A nanobody against an archaeal dinitrogenase iron-molybdenum cofactor biosynthesis domain

The binder covered a surface formed by an exposed loop, the helix following it and part of a neighbouring helix. This patch, on an archaeal dinitrogenase iron-molybdenum cofactor biosynthesis domain-containing protein, mixed hydrophobic side chains with glycines and a few charges. All structures and binding outcomes here were predictions from modelled complexes, not measurements.

The target sequence: MRVKIAIPVKDNEGLESVISDVFSRAKYFFIGELEKERLVESSIIENEYTSLEYGAGPLVIKMLKDKGVKVVATREIGMGASSLLKSYGIKRIQASEGTTVKELIKLIQREL

The starting nanobody: EVQLVESGGGLVQAGGSLRLSCVASGISIEGGLNAWYRQPPGNERDWVATIYKSKIVYADSVKGRFTVSRDNAKNTLYLQMNSLEPEDTATYYCWDGKGKIWGQGTLVTVSS

Predicted starting complex, target first:
């Protein structure tokens, strides 16, 4: 069974990308598909909402939902975004500052 | 001074409809990030809906019953609320992302 994940990231460095300090204003999103314990597909997309201020979380989460994302790793998250994640059944894993995509994938795999 | 003023709240029977207005002054809401929230008595403020440009996202609890729209000429955000239930009783707030401001709120009471 494949599980699609999303991680807001500061840059476009693949697995070495570092988690963004912000969710809805993150510059990029790493999108990956996990099968069993393997990353079988991935890409990094630009976030069209990156220039928005506080409150854009629902837009970002709707976009992720539409892409079929089931798990996100985030740092801080706003009220509207938190509510919508729960509503969509998207699991949220809280991550520490400075964590790389590679490290987060391992964390997500342990939580599946 | 940037200001948002909600109106249109009141007492309505279950199954009824109300249209809330939020008039913005001192800032244009055209194409902007705006939202509706509500605070039920004795509870935390809950997200209802977000609009940005042409994209609108609703909380699951109101989807299909509530509609957000924006009149750029009147600089006004609307919330059309249909099929109201007692659980919709709350103070409704409009929010603007550019100004990062809240309105004062308008009370909606839905009686059974």
């Amino acid at each position: 069974m494949r599980v699609k994940i999303a991680i807001p990231v500061k840059d476009n460095e693949g697995l070495e990308s570092v988690i963004s300090d912000v969710f809805s204003r993150a510059k990029y999103f790493f999108i990956g598909e996990l099968e069993k314990e393997r990353l079988v597909e991935s890409s990094i997309i630009e976030n069209e909402y990156t220039s928005l201020e506080y409150g854009a979380g629902p837009l970002v989460i709707k976009m992720l939902k539409d892409k079929g994302v089931k798990v996100v790793a985030t740092r801080e998250i706003g009220m509207g975004a938190s509510s919508l994640l729960k509503s969509y059944g998207i699991k949220r894993i809280q991550a520490s500052e400075g964590t790389t995509v590679k490290e987060l994938i391992k964390l997500i795999q342990r939580e599946l | 001074e940037v200001q948002l003023v909600e109106s249109g709240g009141g007492l309505v029977q279950a199954g009824g409809s109300l249209r809330l207005s939020c008039v913005a002054s001192g800032i244009s809401i055209e194409g902007g990030l705006n939202a509706w929230y509500r605070q039920p008595p004795g509870n935390e403020r809950d997200w209802v809906a977000t609009i940005y440009k042409s994209k609108i996202v609703y909380a699951d609890s109101v989807k299909g019953r509530f509609t957000v729209s924006r009149d750029n000429a009147k600089n006004t955000l609307y919330l059309q609320m249909n099929s109201l239930e007692p659980e919709d009783t709350a103070t409704y707030y409009c929010w603007d992302g550019k100004g990062k401001i809240w309105g004062q709120g308008t009370l909606v009471t839905v009686s059974s």

Numbering runs sequentially along each chain, without an antibody scheme. Initially, the binder's Leu33 in CDR1 lay against target Gly55 and Ala56. In CDR2, Thr50, Tyr52 and Val57 surrounded target Leu59, while in CDR3, Trp95 met target Tyr54 and Lys100 formed a salt bridge with target Glu53. Each candidate was made from the current lead, the best design up to that point, and compared with it.

Introducing K55W was predicted to lower binding. The binder's Lys55, in CDR2, had only grazed target Tyr49 and Leu59. Tryptophan did likewise and also brushed target Lys62, so its large ring found no snug site, though these contacts did not explain the decline.

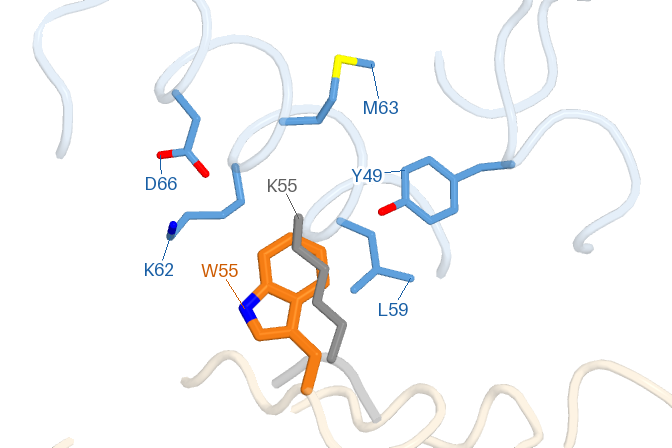
K55W is shown near target Tyr49, Leu59 and Lys62, with the old side chain gray, the new one orange and target residues blue. Throughout, dashed lines are the polar contacts of just the one model drawn; the discussion ignores those that don't recur across predictions.

Once G97L was made, the binder was expected to hold the target far more loosely. Its Gly97, in CDR3, had lightly touched target Glu53 and Tyr54, and the variant could not be placed reliably. A branched, greasy side chain may have fitted poorly beside this polar stretch of loop.

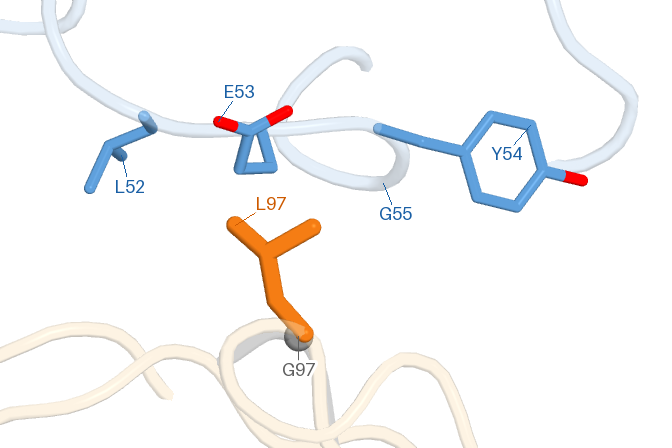
G97L is drawn in the lead's pose beside target Leu52, Glu53 and Tyr54.

Against the current lead, L33S, Y52I and V57K together were predicted to make a much poorer binder. The original residues had covered target Ala56, Tyr49, Leu52, Pro58 and Leu59, and no dependable complex emerged without them. Lost hydrophobic cover, or a new lysine facing target Lys62, could have been responsible.

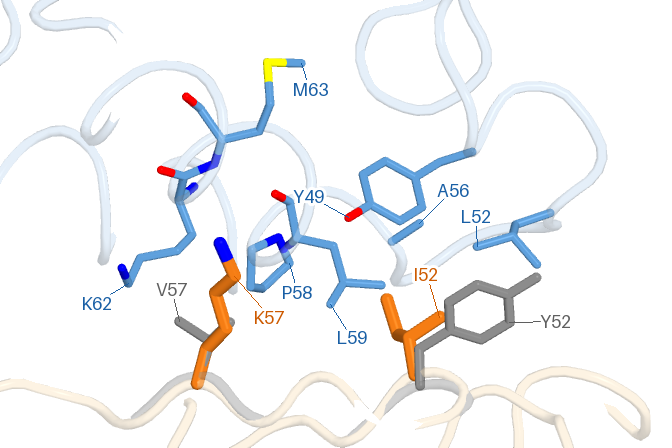
V57K and Y52I are drawn in the lead's pose near target Tyr49, Leu59 and Lys62.

With K55G in place, predicted binding fell steeply and the binder's position became uncertain. The lysine's faint contacts with target Tyr49 and Leu59 hardly accounted for this, although glycine might have made CDR2 too flexible.

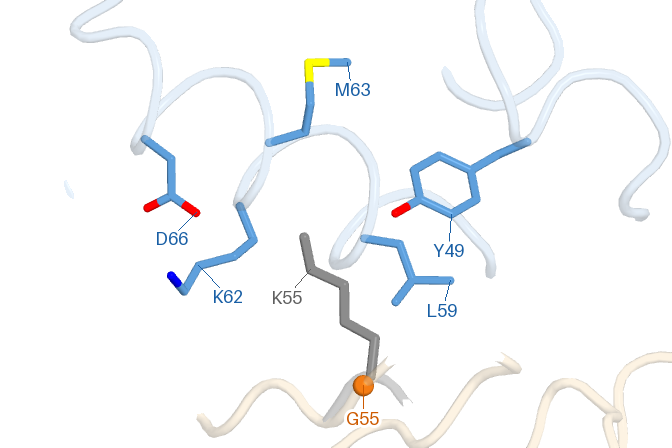
K55G is drawn in the lead's pose near target Tyr49 and Leu59.

Introducing L33I and Y52W was predicted to raise binding. The binder's Ile33 still met target Gly55 and Ala56, and its Trp52 still met target Tyr49, Leu52 and Leu59. With the partners unchanged, a subtler gain in fit seemed possible, but neither mutation could be credited alone. This candidate became the current lead, in which binder Lys55 formed a salt bridge with target Glu48 and a hydrogen bond to Tyr49.

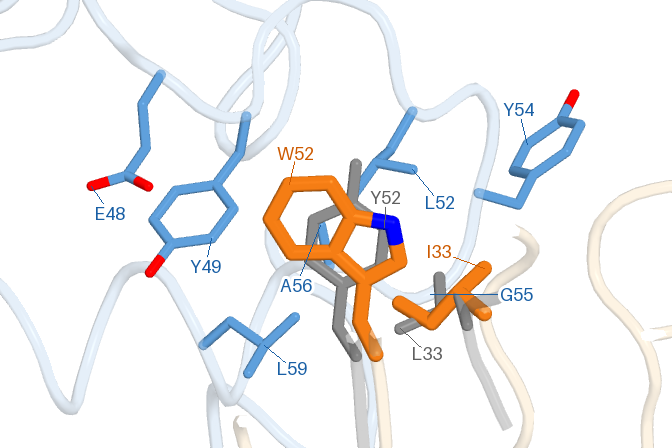
L33I and Y52W are shown with target Tyr49, Leu52, Ala56 and Leu59.

Once G97D was added, the binder was expected to bind far more weakly. Its Gly97 had no stable contact in this lead, and the aspartate variant gave no trustworthy complex. Repulsion from target Glu53 was conceivable, but no contacts were available to show it.

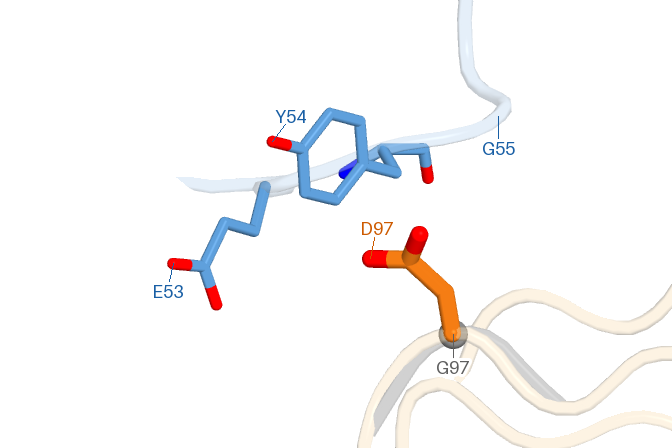
G97D is drawn in the lead's pose beside target Glu53, Tyr54 and Gly55.

Against the current lead, W52Y with G97D was predicted to give a much poorer binder. Its Trp52 had rested against target Tyr49, Leu52 and Leu59, whereas the variant again lacked a reliable placement. Restoring tyrosine thus did not rescue Asp97 in a binder carrying Ile33 and Lys55.

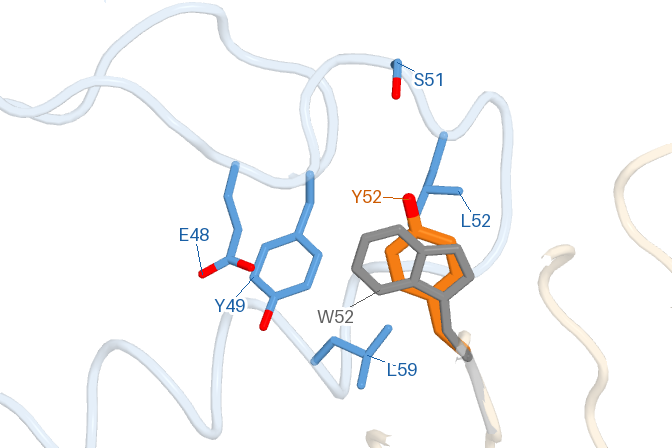
W52Y is drawn in the lead's pose near target Tyr49, Leu52 and Leu59.

With I33L, K55I and G97D in place, predicted binding stayed about level. The binder's Leu33 reached target Leu52 and Leu59 as well as Gly55 and Ala56. Its Ile55 traded the lysine's polar bonds for contact with target Leu59 and Lys62. Its Asp97 lay against target Leu52 and hydrogen-bonded to the Glu53 backbone, despite the nearby like charge. Binder Tyr37, in the framework, and Thr50 gained hydrogen bonds to the target's Gly55 backbone, while Trp95 and Lys100 lost some packing. Gains and losses apparently cancelled, so the lead was kept, but aspartate was evidently tolerable with different residues at binder positions 33 and 55.

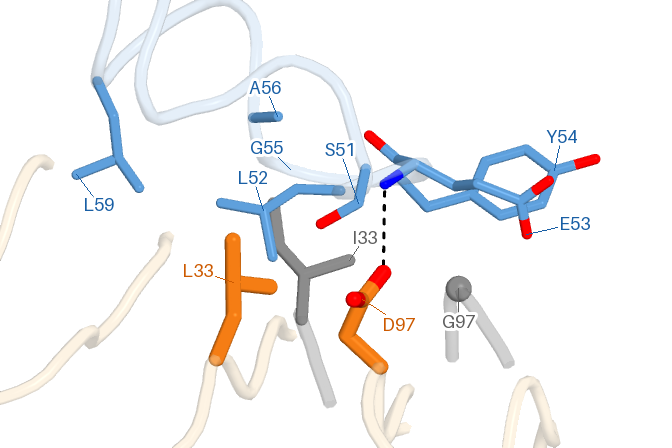
I33L and G97D are shown with target Leu52, Glu53, Ala56 and Leu59.

Introducing I33L, K55E and G97D was predicted to raise binding. The binder's Leu33 met target Leu52 and Ala56, and Asp97, Tyr37 and Thr50 made the same backbone hydrogen bonds as in the previous candidate. Its Glu55 gave up the lysine's bonds to target Glu48 and Tyr49, merely skimming Tyr49 and Leu59. Only binder position 55 distinguished the two candidates, so glutamate was favored over isoleucine there, for reasons its contacts did not reveal. All three mutations were carried into the new lead.

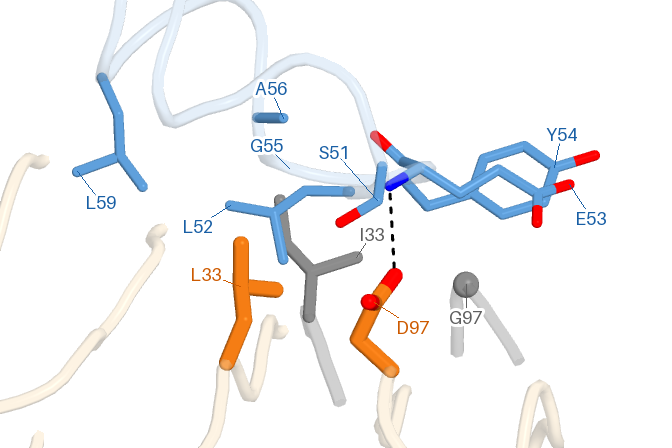
I33L and G97D, from the candidate with K55E, are shown near target Leu52, Glu53 and Ala56.

Once L33I and T50S were made, the binder was expected to bind far more loosely, and its placement was doubtful. Its Leu33 had met target Leu52 and Ala56, while Thr50 had bonded to the Gly55 backbone and touched Leu59. Serine kept a hydroxyl but lacked the packing methyl, and isoleucine branched closer to the backbone than leucine. Either might have disturbed the fit.

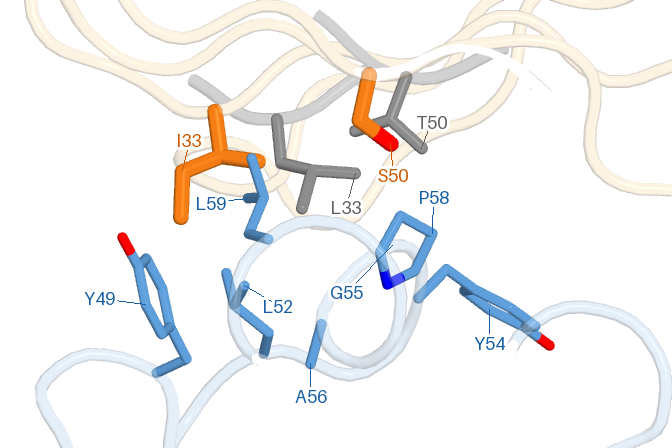
L33I and T50S are shown near target Leu52, Gly55, Ala56 and Leu59.

Against the current lead, L33F, A35L and D97E were predicted to make a much poorer binder. It settled in a different orientation, with Phe33 against target Pro58, Leu59 and Lys62. Its Leu35, in CDR1, met target Pro58, whereas alanine had just reached Tyr54 and Gly55. Its Glu97 bonded to target Tyr49 instead of the Glu53 backbone. All three side chains had grown, and together they probably crowded the loop.

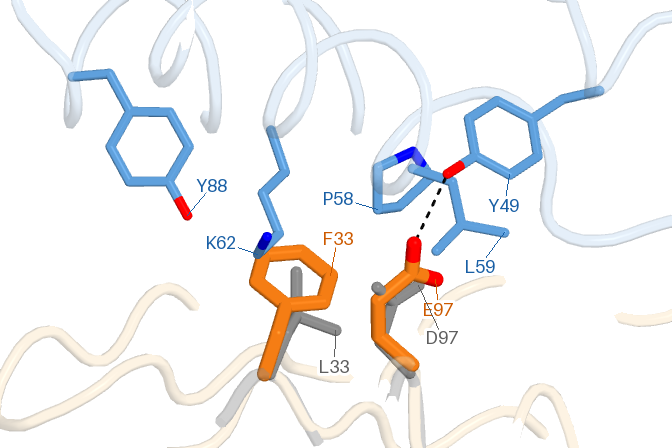
L33F and D97E are shown near target Tyr49, Pro58 and Leu59, with the earlier binder laid onto the new pose.

With W52Y in place, predicted binding rose. The binder's Tyr52 kept the tryptophan's contacts with target Tyr49, Leu52 and Leu59, losing only Glu48. The smaller ring may have fitted better in this background, although the contacts gave no clear reason. This candidate became the current lead.

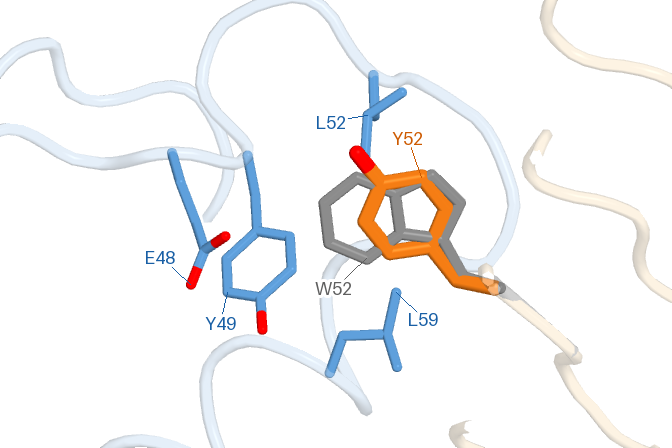
W52Y is shown with target Glu48, Tyr49, Leu52 and Leu59.

Introducing T50I and Y58E was predicted to lower binding sharply. The binder's Ile50 touched target Gly55, Pro58 and Leu59 but had no hydroxyl for the Gly55 backbone, and binder Tyr37 lost its bond there too. In CDR2, Glu58 lost the tyrosine's faint contact with target Leu84, while binder Glu55 came near the like charge of target Asp66. The missing hydrogen bonds were a plausible cause, though neither mutation was tested alone.

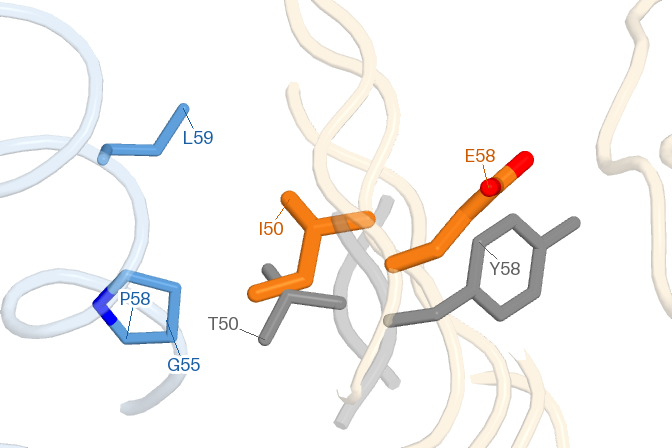
T50I and Y58E are shown with target Gly55, Pro58 and Leu59.

Once L33V and V57Q were made, the binder was expected to bind much more weakly, and no convincing complex formed. Valine may have been too short to replace the binder's Leu33 against target Leu52 and Ala56. Polar glutamine may also have been a poor substitute for its Val57 against target Pro58 and Lys62.

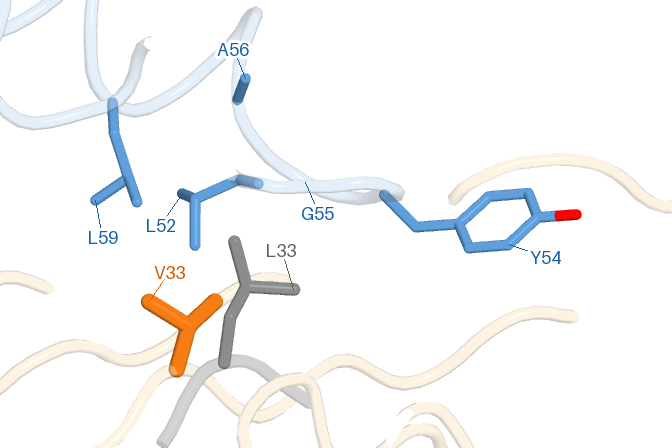
L33V is shown near target Leu52, Gly55 and Ala56.

Against the current lead, L33Y was predicted to give a far poorer binder, with no reliable placement. As a lone mutation, it suggested that the space leucine filled beside target Leu52 and Ala56 could not take an aromatic ring.

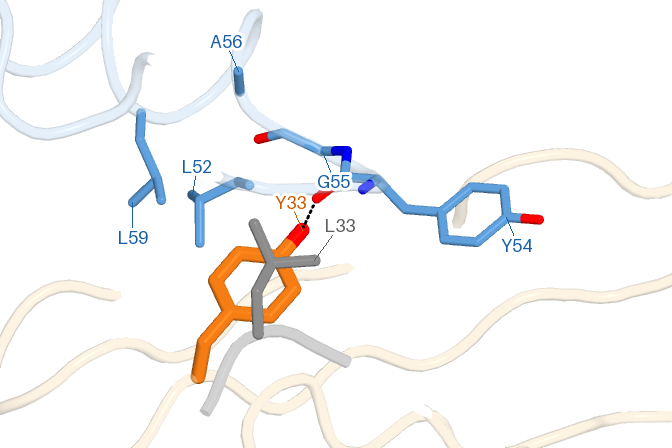
L33Y is shown near target Leu52, Ala56 and Leu59.

With T50L and Y52V in place, predicted binding fell steeply. The binder shifted, leaving Leu50 just within reach of target Pro58 and Val52 against target Lys62. The threonine's bond to the target's Gly55 backbone and the tyrosine's cover of Tyr49, Leu52 and Leu59 were both gone, which probably removed the anchors for CDR2.

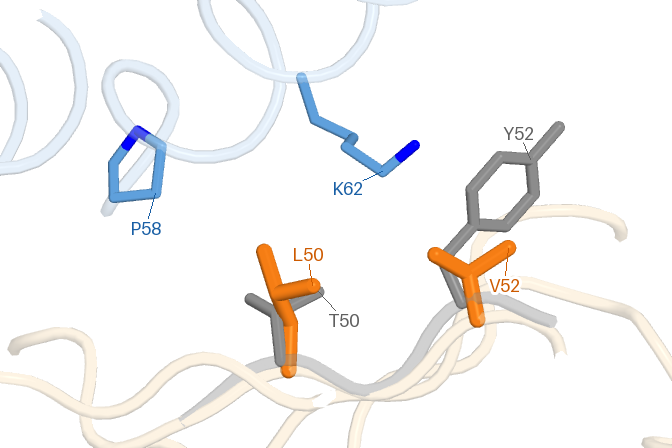
Y52V and T50L are shown near target Pro58 and Lys62, with the earlier binder laid onto the new pose.

Introducing L33W was predicted to lower binding greatly. The binder's leucine had nestled against target Leu52 and Ala56, but the tryptophan variant could not be positioned with any certainty. This reinforced the inference that the site had little spare room.

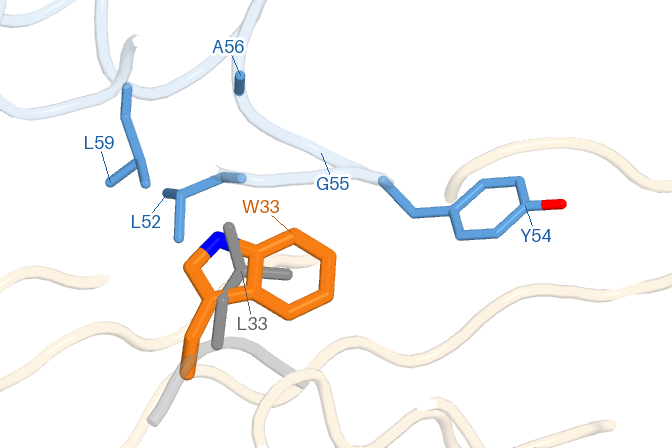
L33W is shown near target Leu52, Gly55 and Ala56.

Once L33Y, E55V and D97N were made, the binder was expected to bind far more loosely, with no dependable complex. Its Glu55 had made only glancing contacts, while Asp97 had bonded to the target's Glu53 backbone. Asparagine removed the like charge, but L33Y alone had already caused a large predicted loss, so little could be learned about the other two mutations.

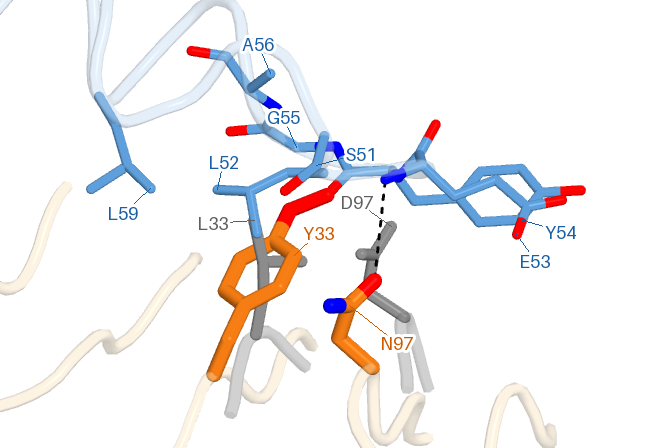
L33Y and D97N are shown near target Leu52, Glu53 and Ala56.

The best design overall was the lead obtained with W52Y. It differed from the start only by K55E and G97D, had a confidently modelled interface and was predicted to bind far better.

Its sequence: EVQLVESGGGLVQAGGSLRLSCVASGISIEGGLNAWYRQPPGNERDWVATIYKSEIVYADSVKGRFTVSRDNAKNTLYLQMNSLEPEDTATYYCWDDKGKIWGQGTLVTVSS

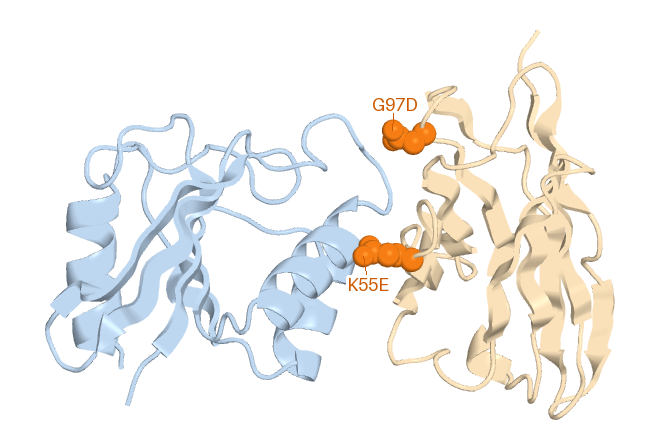
The whole final complex is shown with the target pale blue, the binder pale orange and the side chains changed by K55E and G97D as orange spheres.

The predictions favored a binder that combined close hydrophobic fit with hydrogen bonds to the target's exposed loop backbone. Binder Leu33 suited target Leu52 and Ala56, Tyr52 covered target Tyr49, Leu52 and Leu59, and the small, nonpolar Val57 met target Pro58 and Lys62. The hydroxyl-bearing Thr50 and Tyr37 bonded to the target's Gly55 backbone, while Trp95, Asp97 and Lys100 bonded to the backbone at Tyr54, Glu53 and Ser51, respectively. In the binder's framework, Trp47 met target Pro58 and Leu84, Asp60 bonded to Ser87, and Trp102 touched Tyr54, though none was varied.

Aspartate at binder position 97 was favored in the company of Leu33 and Glu55, and fared badly with Ile33 and Lys55. The predictions argued against aromatic rings at binder position 33, leucine at 97, and glycine or tryptophan at 55. Replacing Thr50 or Val57, or removing the ring at position 52, also accompanied large predicted losses, although those changes were only tried in combinations.